# Mutating a nanobody against a DUF4279 domain-containing protein from Planococcaceae

Target sequence: MSSCTNIYCSLNFVSNEVVDLKEFRKDFQLYERLTWVKGDLQFPEYETSTRLESRITIRSEISENNDGESIINAFFEDLLQKKERLLQLKEIYSGEIFFEIIINLESDDSPIVRLQSPHLAFLTELDATLDSYVYDYKERA

Starting nanobody, numbered sequentially rather than by an antibody scheme: EVQLVESGGGVVQPGGSLRLSCVASRILTRRNTMAWYRQTPGNQRDWLATINSGGDTAYADSVKGRFTVSRDNAKNTVYLQMNSLRPEDTALYYCRDDYIDYWGQGTLVTVSS

Here is the predicted structure of the unmutated complex.
Amino acid sequence: MSSCTNIYCSLNFVSNEVVDLKEFRKDFQLYERLTWVKGDLQFPEYETSTRLESRITIRSEISENNDGESIINAFFEDLLQKKERLLQLKEIYSGEIFFEIIINLESDDSPIVRLQSPHLAFLTELDATLDSYVYDYKERA
Amino acid sequence: EVQLVESGGGVVQPGGSLRLSCVASRILTRRNTMAWYRQTPGNQRDWLATINSGGDTAYADSVKGRFTVSRDNAKNTVYLQMNSLRPEDTALYYCRDDYIDYWGQGTLVTVSS
């Protein structure tokens, strides 16, 4: 079965403070694999493997049929409705917010990333950046 | 294409030094925490050191004081300076971005007694 190009996006909240994850879980579904609190042990067998900052990740669904625009729009619409909570948490924990769009290319697809005007304004209000990463798997073995 | 390429390994005498490099050709490491690991045959990979985007570091006790991790975000490069090398440091060395579930080929360090 050939793999398809897929797209997903995430909001990443980073702080140099210890955060209370319950404050985030009240309103957001966290992506737990990429979520940790400063000071947590990354590896239990290495007592010095403490996380150097807190990171909270909220991730979209992953597109499976090259429908990335729909996934991106739904993700930003949901977060936009929670803007005031994000701003509050940002203030409480001196957080920095950045968004990522991940494109995993598996074929000769030409995916389109399109953000709508309200979503661009939303990024500005959060003082957030948007990073896009394209991972090209077309040439694998 | 996503690549983390380790280099700088080689053969060195005990007490010697090596500097390993890890270049991320398409990954902007400015926001990601990067780490060094090593592996000997038949064993799992051991964590050695971590460095975040701000330059804060953590080390495994076995290498603290001998190894130094650093980064140059403008070059998308992470370094591991290894001093006072011992035969037990002989291993295949890897760098990794915690965001990416991917292991490269690594770079071999041999400390001959």
């Amino acid at each position: 079965m050939s793999s398809c190009t897929n797209i997903y996006c995430s909001l990443n909240f980073v702080s140099n403070e210890v955060v209370d994850l319950k404050e985030f879980r009240k309103d957001f579904q966290l992506y737990e694999r990429l979520t940790w609190v400063k000071g947590d042990l990354q590896f239990p067998e290495y007592e010095t493997s403490t996380r150097l900052e807190s990171r909270i990740t909220i991730r979209s669904e992953i597109s499976e049929n090259n429908d990335g625009e729909s996934i991106i729009n739904a993700f930003f619409e949901d977060l936009l409705q929670k803007k005031e909570r994000l701003l509050q948490l940002k203030e409480i924990y001196s957080g920095e917010i950045f968004f990522e769009i991940i494109i995993n290319l598996e074929s000769d697809d030409s995916p389109i990333v399109r953000l709508q005007s309200p979503h661009l304004a939303f990024l500005t209000e959060l003082d957030a950046t948007l990073d896009s990463y394209v991972y090209d798997y077309k040439e694998r073995a | 294409e996503v690549q983390l390429v380790e280099s700088g390994g080689g053969v060195v005498q005990p007490g010697g030094s090596l500097r390993l490099s890890c270049v991320a050709s398409r990954i902007l490491t400015r926001r990601n925490t990067m780490a060094w690991y090593r592996q000997t045959p038949g064993n799992q990979r051991d964590w050695l050191a971590t460095i975040n985007s701000g330059g804060d570091t953590a080390y495994a006790d076995s290498v603290k004081g001998r190894f130094t991790v650093s980064r140059d975000n403008a070059k998308n490069t992470v370094y591991l300076q290894m001093n006072s090398l011992r035969p037990e440091d002989t291993a295949l060395y890897y760098c990794r971005d915690d965001y990416i579930d991917y292991w490269g080929q690594g770079t071999l360090v041999t400390v001959s007694s």

All structures and binding effects described here are computed predictions, not measurements.

## Histidine in place of Arg31, glutamate in place of Asp98

Arg31 in CDR1 rests against the target's Phe98, hydrogen-bonds to Thr129 and forms a salt bridge with Asp131. Asp98 in CDR3 bonds to the target's Gln42 and Arg51.

This pair of mutations is predicted to improve affinity, and the variant becomes the working design. His31 keeps only the Phe98 contact, and Glu98 only the Gln42 bond. The nanobody's Asp101 gains a salt bridge with the target's Arg33, which may offset the losses, but neither mutation can be credited alone.

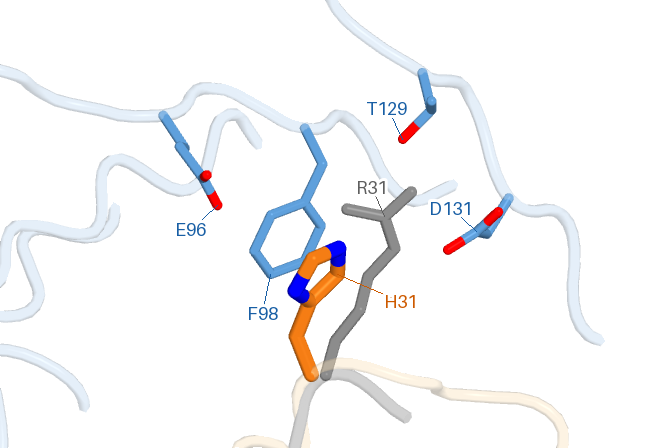
Histidine in place of Arg31 near the target's Phe98, Thr129 and Asp131, with the old side chain gray, the new one orange and target residues blue. Only one of the repeated predictions is pictured each time, with dashes for its possible hydrogen bonds; a bond that most other predictions lack is treated as absent in the text.

## Alanine in place of Thr33, leucine in place of Ile51

Thr33 in CDR1 grazes the target's Glu53, and Ile51 in CDR2 grazes its Leu52.

Together these mutations are expected to weaken binding greatly and are dropped. No reliable binding pose emerges. Such light contacts hardly explain this, though position 51 usually helps support CDR2 from within.

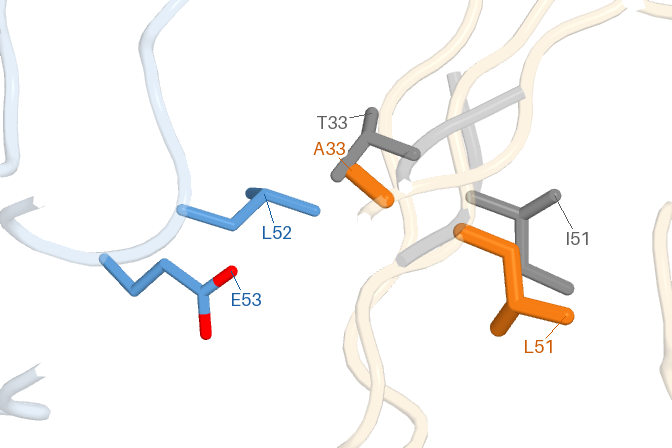
Alanine in place of Thr33 and leucine in place of Ile51, near the target's Leu52 and Glu53.

## Threonine in place of Leu28, asparagine in place of Arg96

Leu28 in CDR1 brushes the target's Tyr133, and Arg96 in CDR3 brushes its Gln42.

The predicted effect is weaker binding, so the working design stands. Thr28 settles against Tyr133 while the nanobody's Thr29 leaves it, and Asn96 makes no lasting contact. The contacts reveal no clear cause.

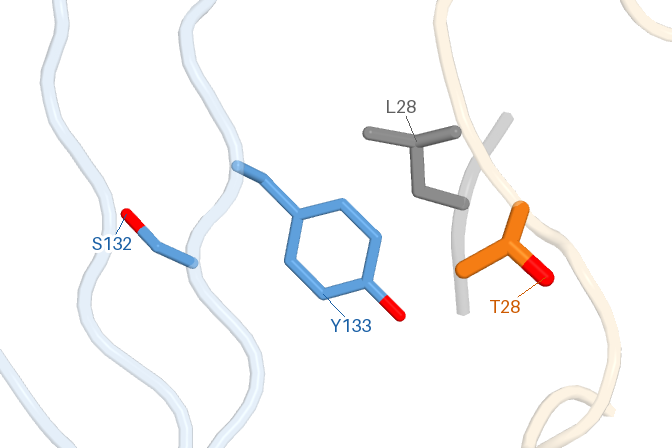
Threonine in place of Leu28, beside the target's Ser132 and Tyr133.

## Threonine in place of Glu98

The nanobody's Glu98 hydrogen-bonds to the target's Gln42.

Predicted affinity falls sharply, and glutamate stays. The variant cannot be placed on the target with confidence. Threonine is short, branched and neutral, so it may lack the reach or charge suited to a patch that includes the target's Arg51.

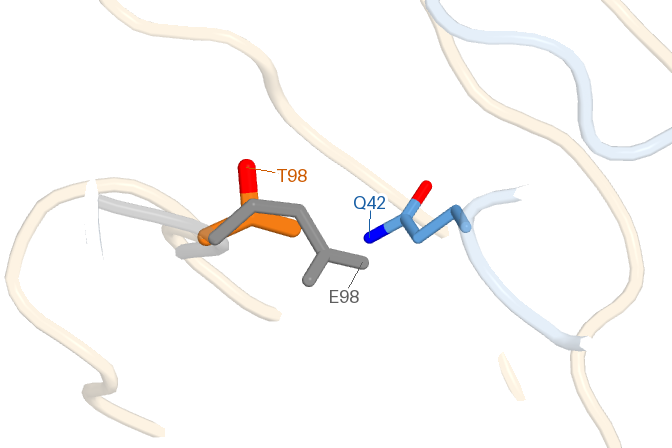
Threonine in place of Glu98, near the target's Gln42.

## Aspartate in place of Leu28, glutamine in place of Arg30

In CDR1, Leu28 lightly touches the target's Tyr133, while Arg30 bonds to its Thr129 and Asp131.

The pair is expected to weaken binding and is set aside. Asp28 still skims Tyr133, but Gln30 has no stable partner. Making the loop more negative near the target's Asp131 may be unfavorable.

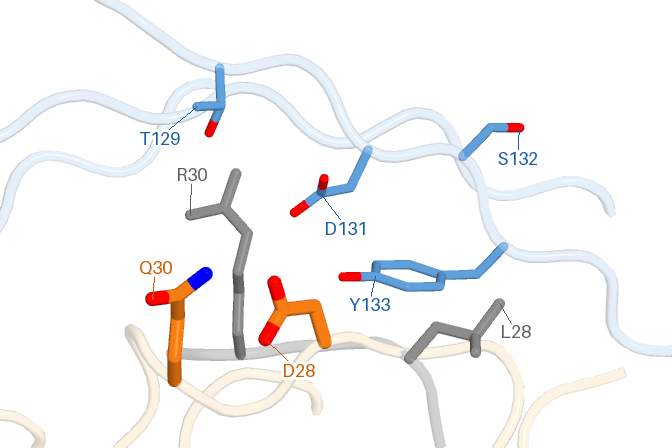
Aspartate in place of Leu28 and glutamine in place of Arg30, near the target's Thr129, Asp131 and Tyr133.

## Valine in place of Tyr59, valine in place of Glu98

Tyr59 in CDR2 hydrogen-bonds through its backbone to the target's Thr48, and Glu98 bonds to the target's Gln42.

The computed result is much weaker binding, and neither mutation is kept. The modelled pose becomes unreliable. Like threonine, valine is branched and uncharged, so position 98 could account for this, although position 59 may contribute.

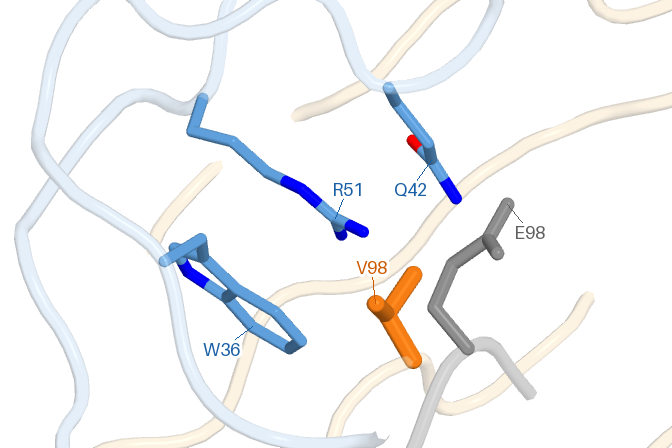
Valine in place of Glu98, near the target's Trp36, Gln42 and Arg51.

## Arginine in place of Ile100

Ile100 in CDR3 makes only glancing contact with the target's Arg33.

This mutation improves predicted affinity and joins the working design. Arg100 forms a salt bridge with the target's Glu100 and lies against its Tyr133. A long, positive side chain probably suits this pairing of an acid and an aromatic ring, even though the nanobody's Arg30 loses its bridge to Asp131.

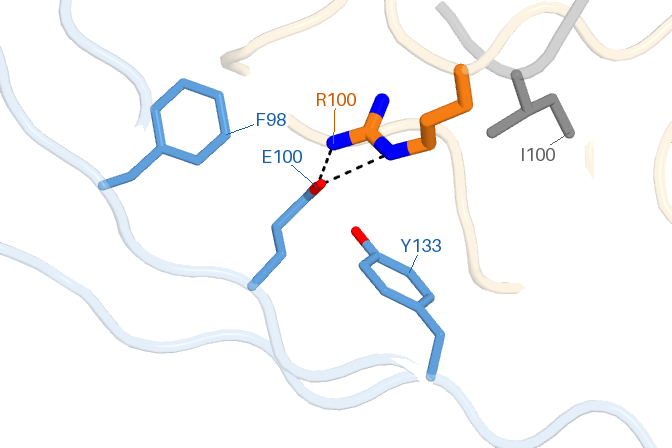
Arginine in place of Ile100, with the target's Phe98, Glu100 and Tyr133.

## Asparagine in place of Asp101

Asp101 in CDR3 forms a salt bridge with the target's Arg33.

Asparagine is expected to weaken binding, so aspartate remains. Asn101 holds no steady contact, and the nanobody's Tyr99 loses its contacts with the target's Val14 and Phe98. Since the two side chains are similar in size, the missing charge is the probable cause.

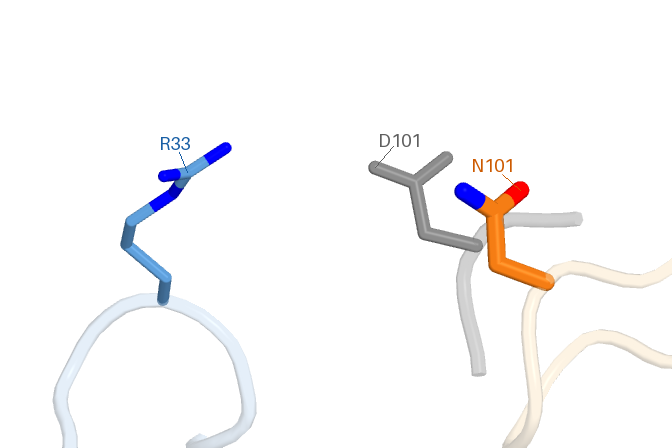
Asparagine in place of Asp101, near the target's Arg33.

## Threonine in place of Tyr99

Tyr99 in CDR3 nestles among the target's Val14, Trp36, Glu53, Arg55 and Phe98, hydrogen-bonding to Glu53 and, through its backbone, to Arg55.

Modelled binding gets weaker, and tyrosine is retained. Thr99 only skims the target's Leu34 and Arg55, apparently too small to fill the space a ring occupies.

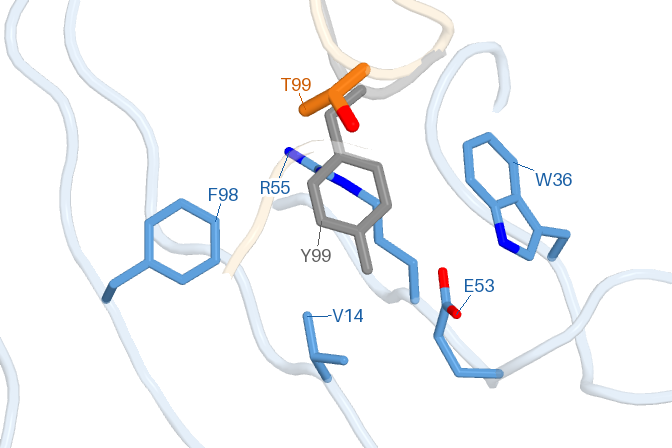
Threonine in place of Tyr99, among the target's Val14, Trp36, Glu53, Arg55 and Phe98.

## Phenylalanine in place of Tyr59

The nanobody's Tyr59 meets the target through a backbone hydrogen bond to Thr48.

Removing the hydroxyl lowers predicted affinity, and the mutation is discarded. Phe59 keeps the backbone bond, so its own contact does not explain the result. The nanobody's Thr50 slips off the target's Leu52, suggesting an indirect effect.

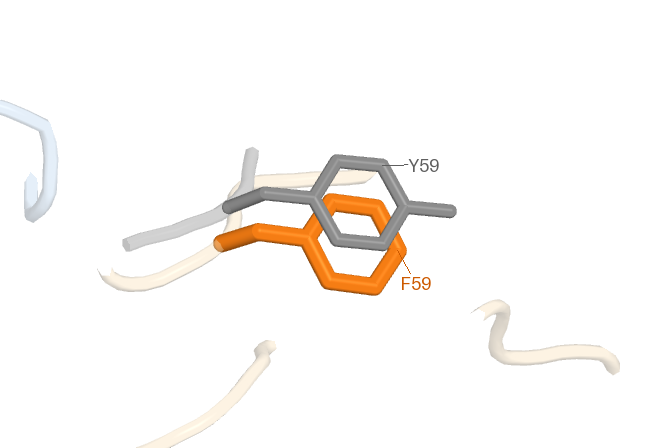
Phenylalanine in place of Tyr59, with no target residue close enough to be drawn.

## Alanine in place of Arg30

The nanobody's Arg30 now forms a salt bridge with the target's Glu96.

Alanine is expected to leave binding about as it is, and the working design keeps arginine. Ala30 makes no lasting contact. The bridge therefore seems to contribute little, as is common for charge pairs exposed to water.

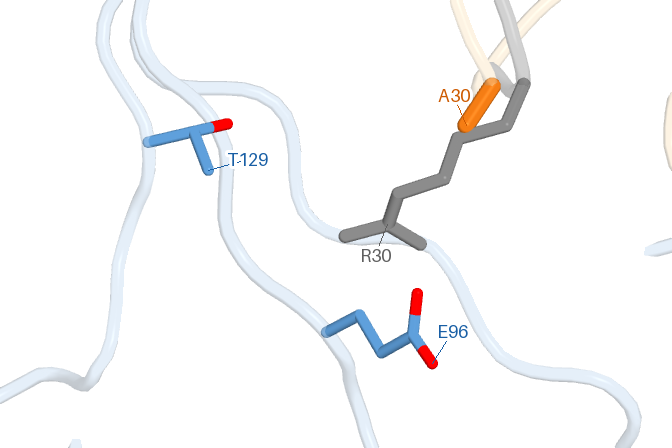
Alanine in place of Arg30, near the target's Glu96 and Thr129.

## Histidine in place of Tyr99, methionine in place of Arg100

Tyr99 sits in the target's patch around Trp36 and Arg55, while Arg100 engages the target's Glu100 and Tyr133.

Binding is predicted to be neither stronger nor weaker, and the variant is not adopted. His99 lies against the target's Leu34, Trp36 and Arg55, plausibly standing in as another polar ring. Met100 makes only faint contacts, but new CDR1 contacts with the target's Tyr133, Tyr135 and Asp136 may compensate.

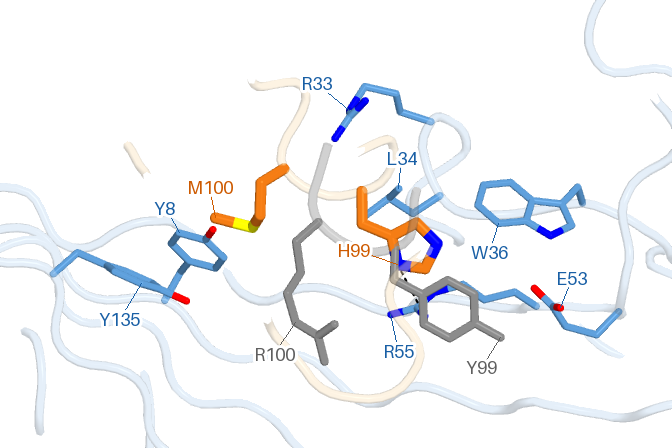
Histidine in place of Tyr99 and methionine in place of Arg100, near the target's Leu34, Trp36, Arg55 and Tyr135.

## Isoleucine in place of Arg30, asparagine in place of Glu98

Arg30 pairs with the target's Glu96, and the nanobody's Glu98 bonds to the target's Gln42.

Predicted affinity drops steeply, and both mutations are left behind. Ile30 finds no stable partner, while Asn98 preserves the Gln42 bond. Because position 30 tolerates alanine, suspicion falls on the lost charge at 98, though a cost from isoleucine cannot be excluded.

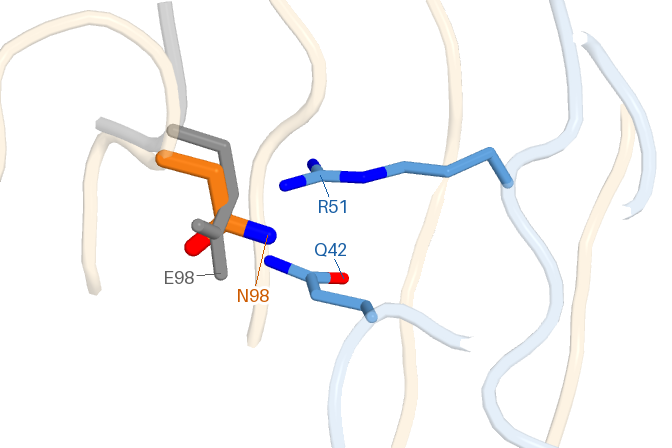
Asparagine in place of Glu98, near the target's Gln42 and Arg51.

## Serine in place of Asn52, glycine in place of Arg100

Asn52 in CDR2 rests on the target's Leu52 and hydrogen-bonds to its Glu53. Arg100 contacts the target's Glu100 and Tyr133.

These mutations are expected to weaken binding severely and are not kept. No dependable pose is found. Serine shortens the reach of CDR2 and glycine may loosen CDR3, but their effects cannot be separated.

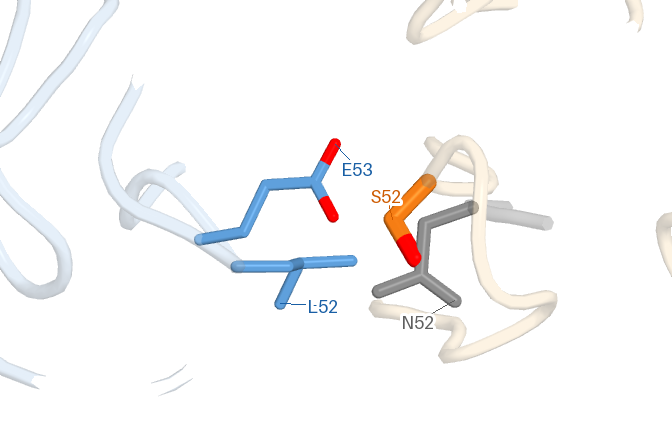
Serine in place of Asn52, beside the target's Leu52 and Glu53.

## Tyrosine in place of Asp56

Asp56 in CDR2 just brushes the target's Leu52.

The expected effect is weaker binding, so aspartate stays. Tyr56 makes the same marginal contact despite its bulk, while the nanobody's Tyr99 loses part of its hold. The local contacts offer no clear explanation.

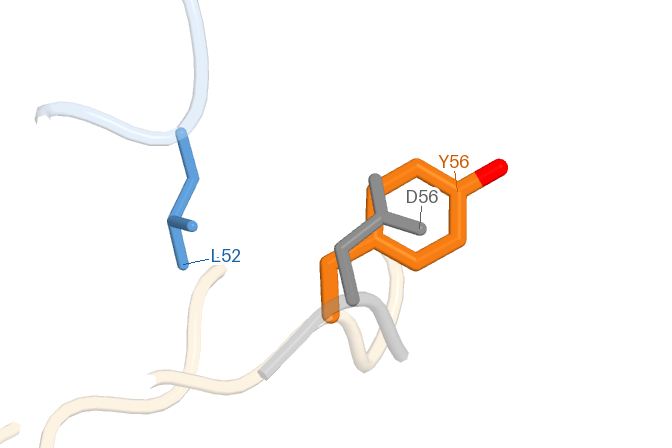
Tyrosine in place of Asp56, near the target's Leu52.

## Proline in place of Thr33, methionine in place of Tyr102

Thr33 now hydrogen-bonds to the target's Glu53. Tyr102 in CDR3 lies against the target's Tyr135 and hydrogen-bonds to it.

The pair is predicted to improve affinity and enters the working design. Pro33 lightly touches the target's Trp36, Glu53 and Arg55, and Met102 keeps the packing against Tyr135. The nanobody's His31 and Asn32 gain hydrogen bonds to Arg55, and Asn52 gains one to the backbone of Leu52. Proline may hold CDR1 in a favorable shape, but neither mutation is tested alone.

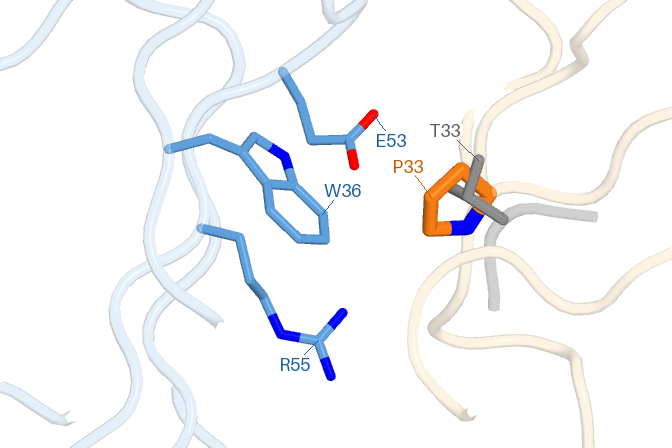
Proline in place of Thr33, near the target's Trp36, Glu53 and Arg55.

## The resulting design

This last variant is the best overall, carrying His31, Pro33, Glu98, Arg100 and Met102. It is predicted to bind far better than the starting nanobody, with a confidently modelled interface.

Final sequence: EVQLVESGGGVVQPGGSLRLSCVASRILTRHNPMAWYRQTPGNQRDWLATINSGGDTAYADSVKGRFTVSRDNAKNTVYLQMNSLRPEDTALYYCRDEYRDMWGQGTLVTVSS

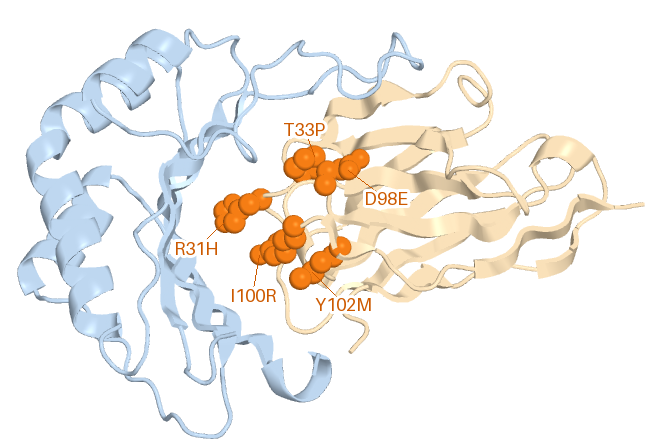
The final complex, with the target pale blue, the nanobody pale orange and side chains that differ from the start shown as orange spheres.

## What this target wants from a binder

In CDR3, the predictions favor a polar ring at 99 against the target's Leu34, Trp36 and Arg55. They prefer arginine to isoleucine at 100, facing the target's Glu100 and Tyr133, and accept methionine at 102 against its Tyr135. They also favor acids at 98 and 101, although neither shows a steady contact in the final model.

In CDR1, the favored His31 and Asn32 bond to the target's Arg55, with proline following at 33, while Arg30 appears dispensable. In CDR2, Thr50 and Asn52 cover the target's Leu52. The framework's Tyr37, Asp46 and Trp47, never mutated here, meet the target's loop around Phe43 and Tyr46, with aromatic side chains supplying much of the packing.

The predictions argue against neutral residues at 98 or 101, a small side chain at 99, tyrosine at 56 and even a conservative replacement of Tyr59.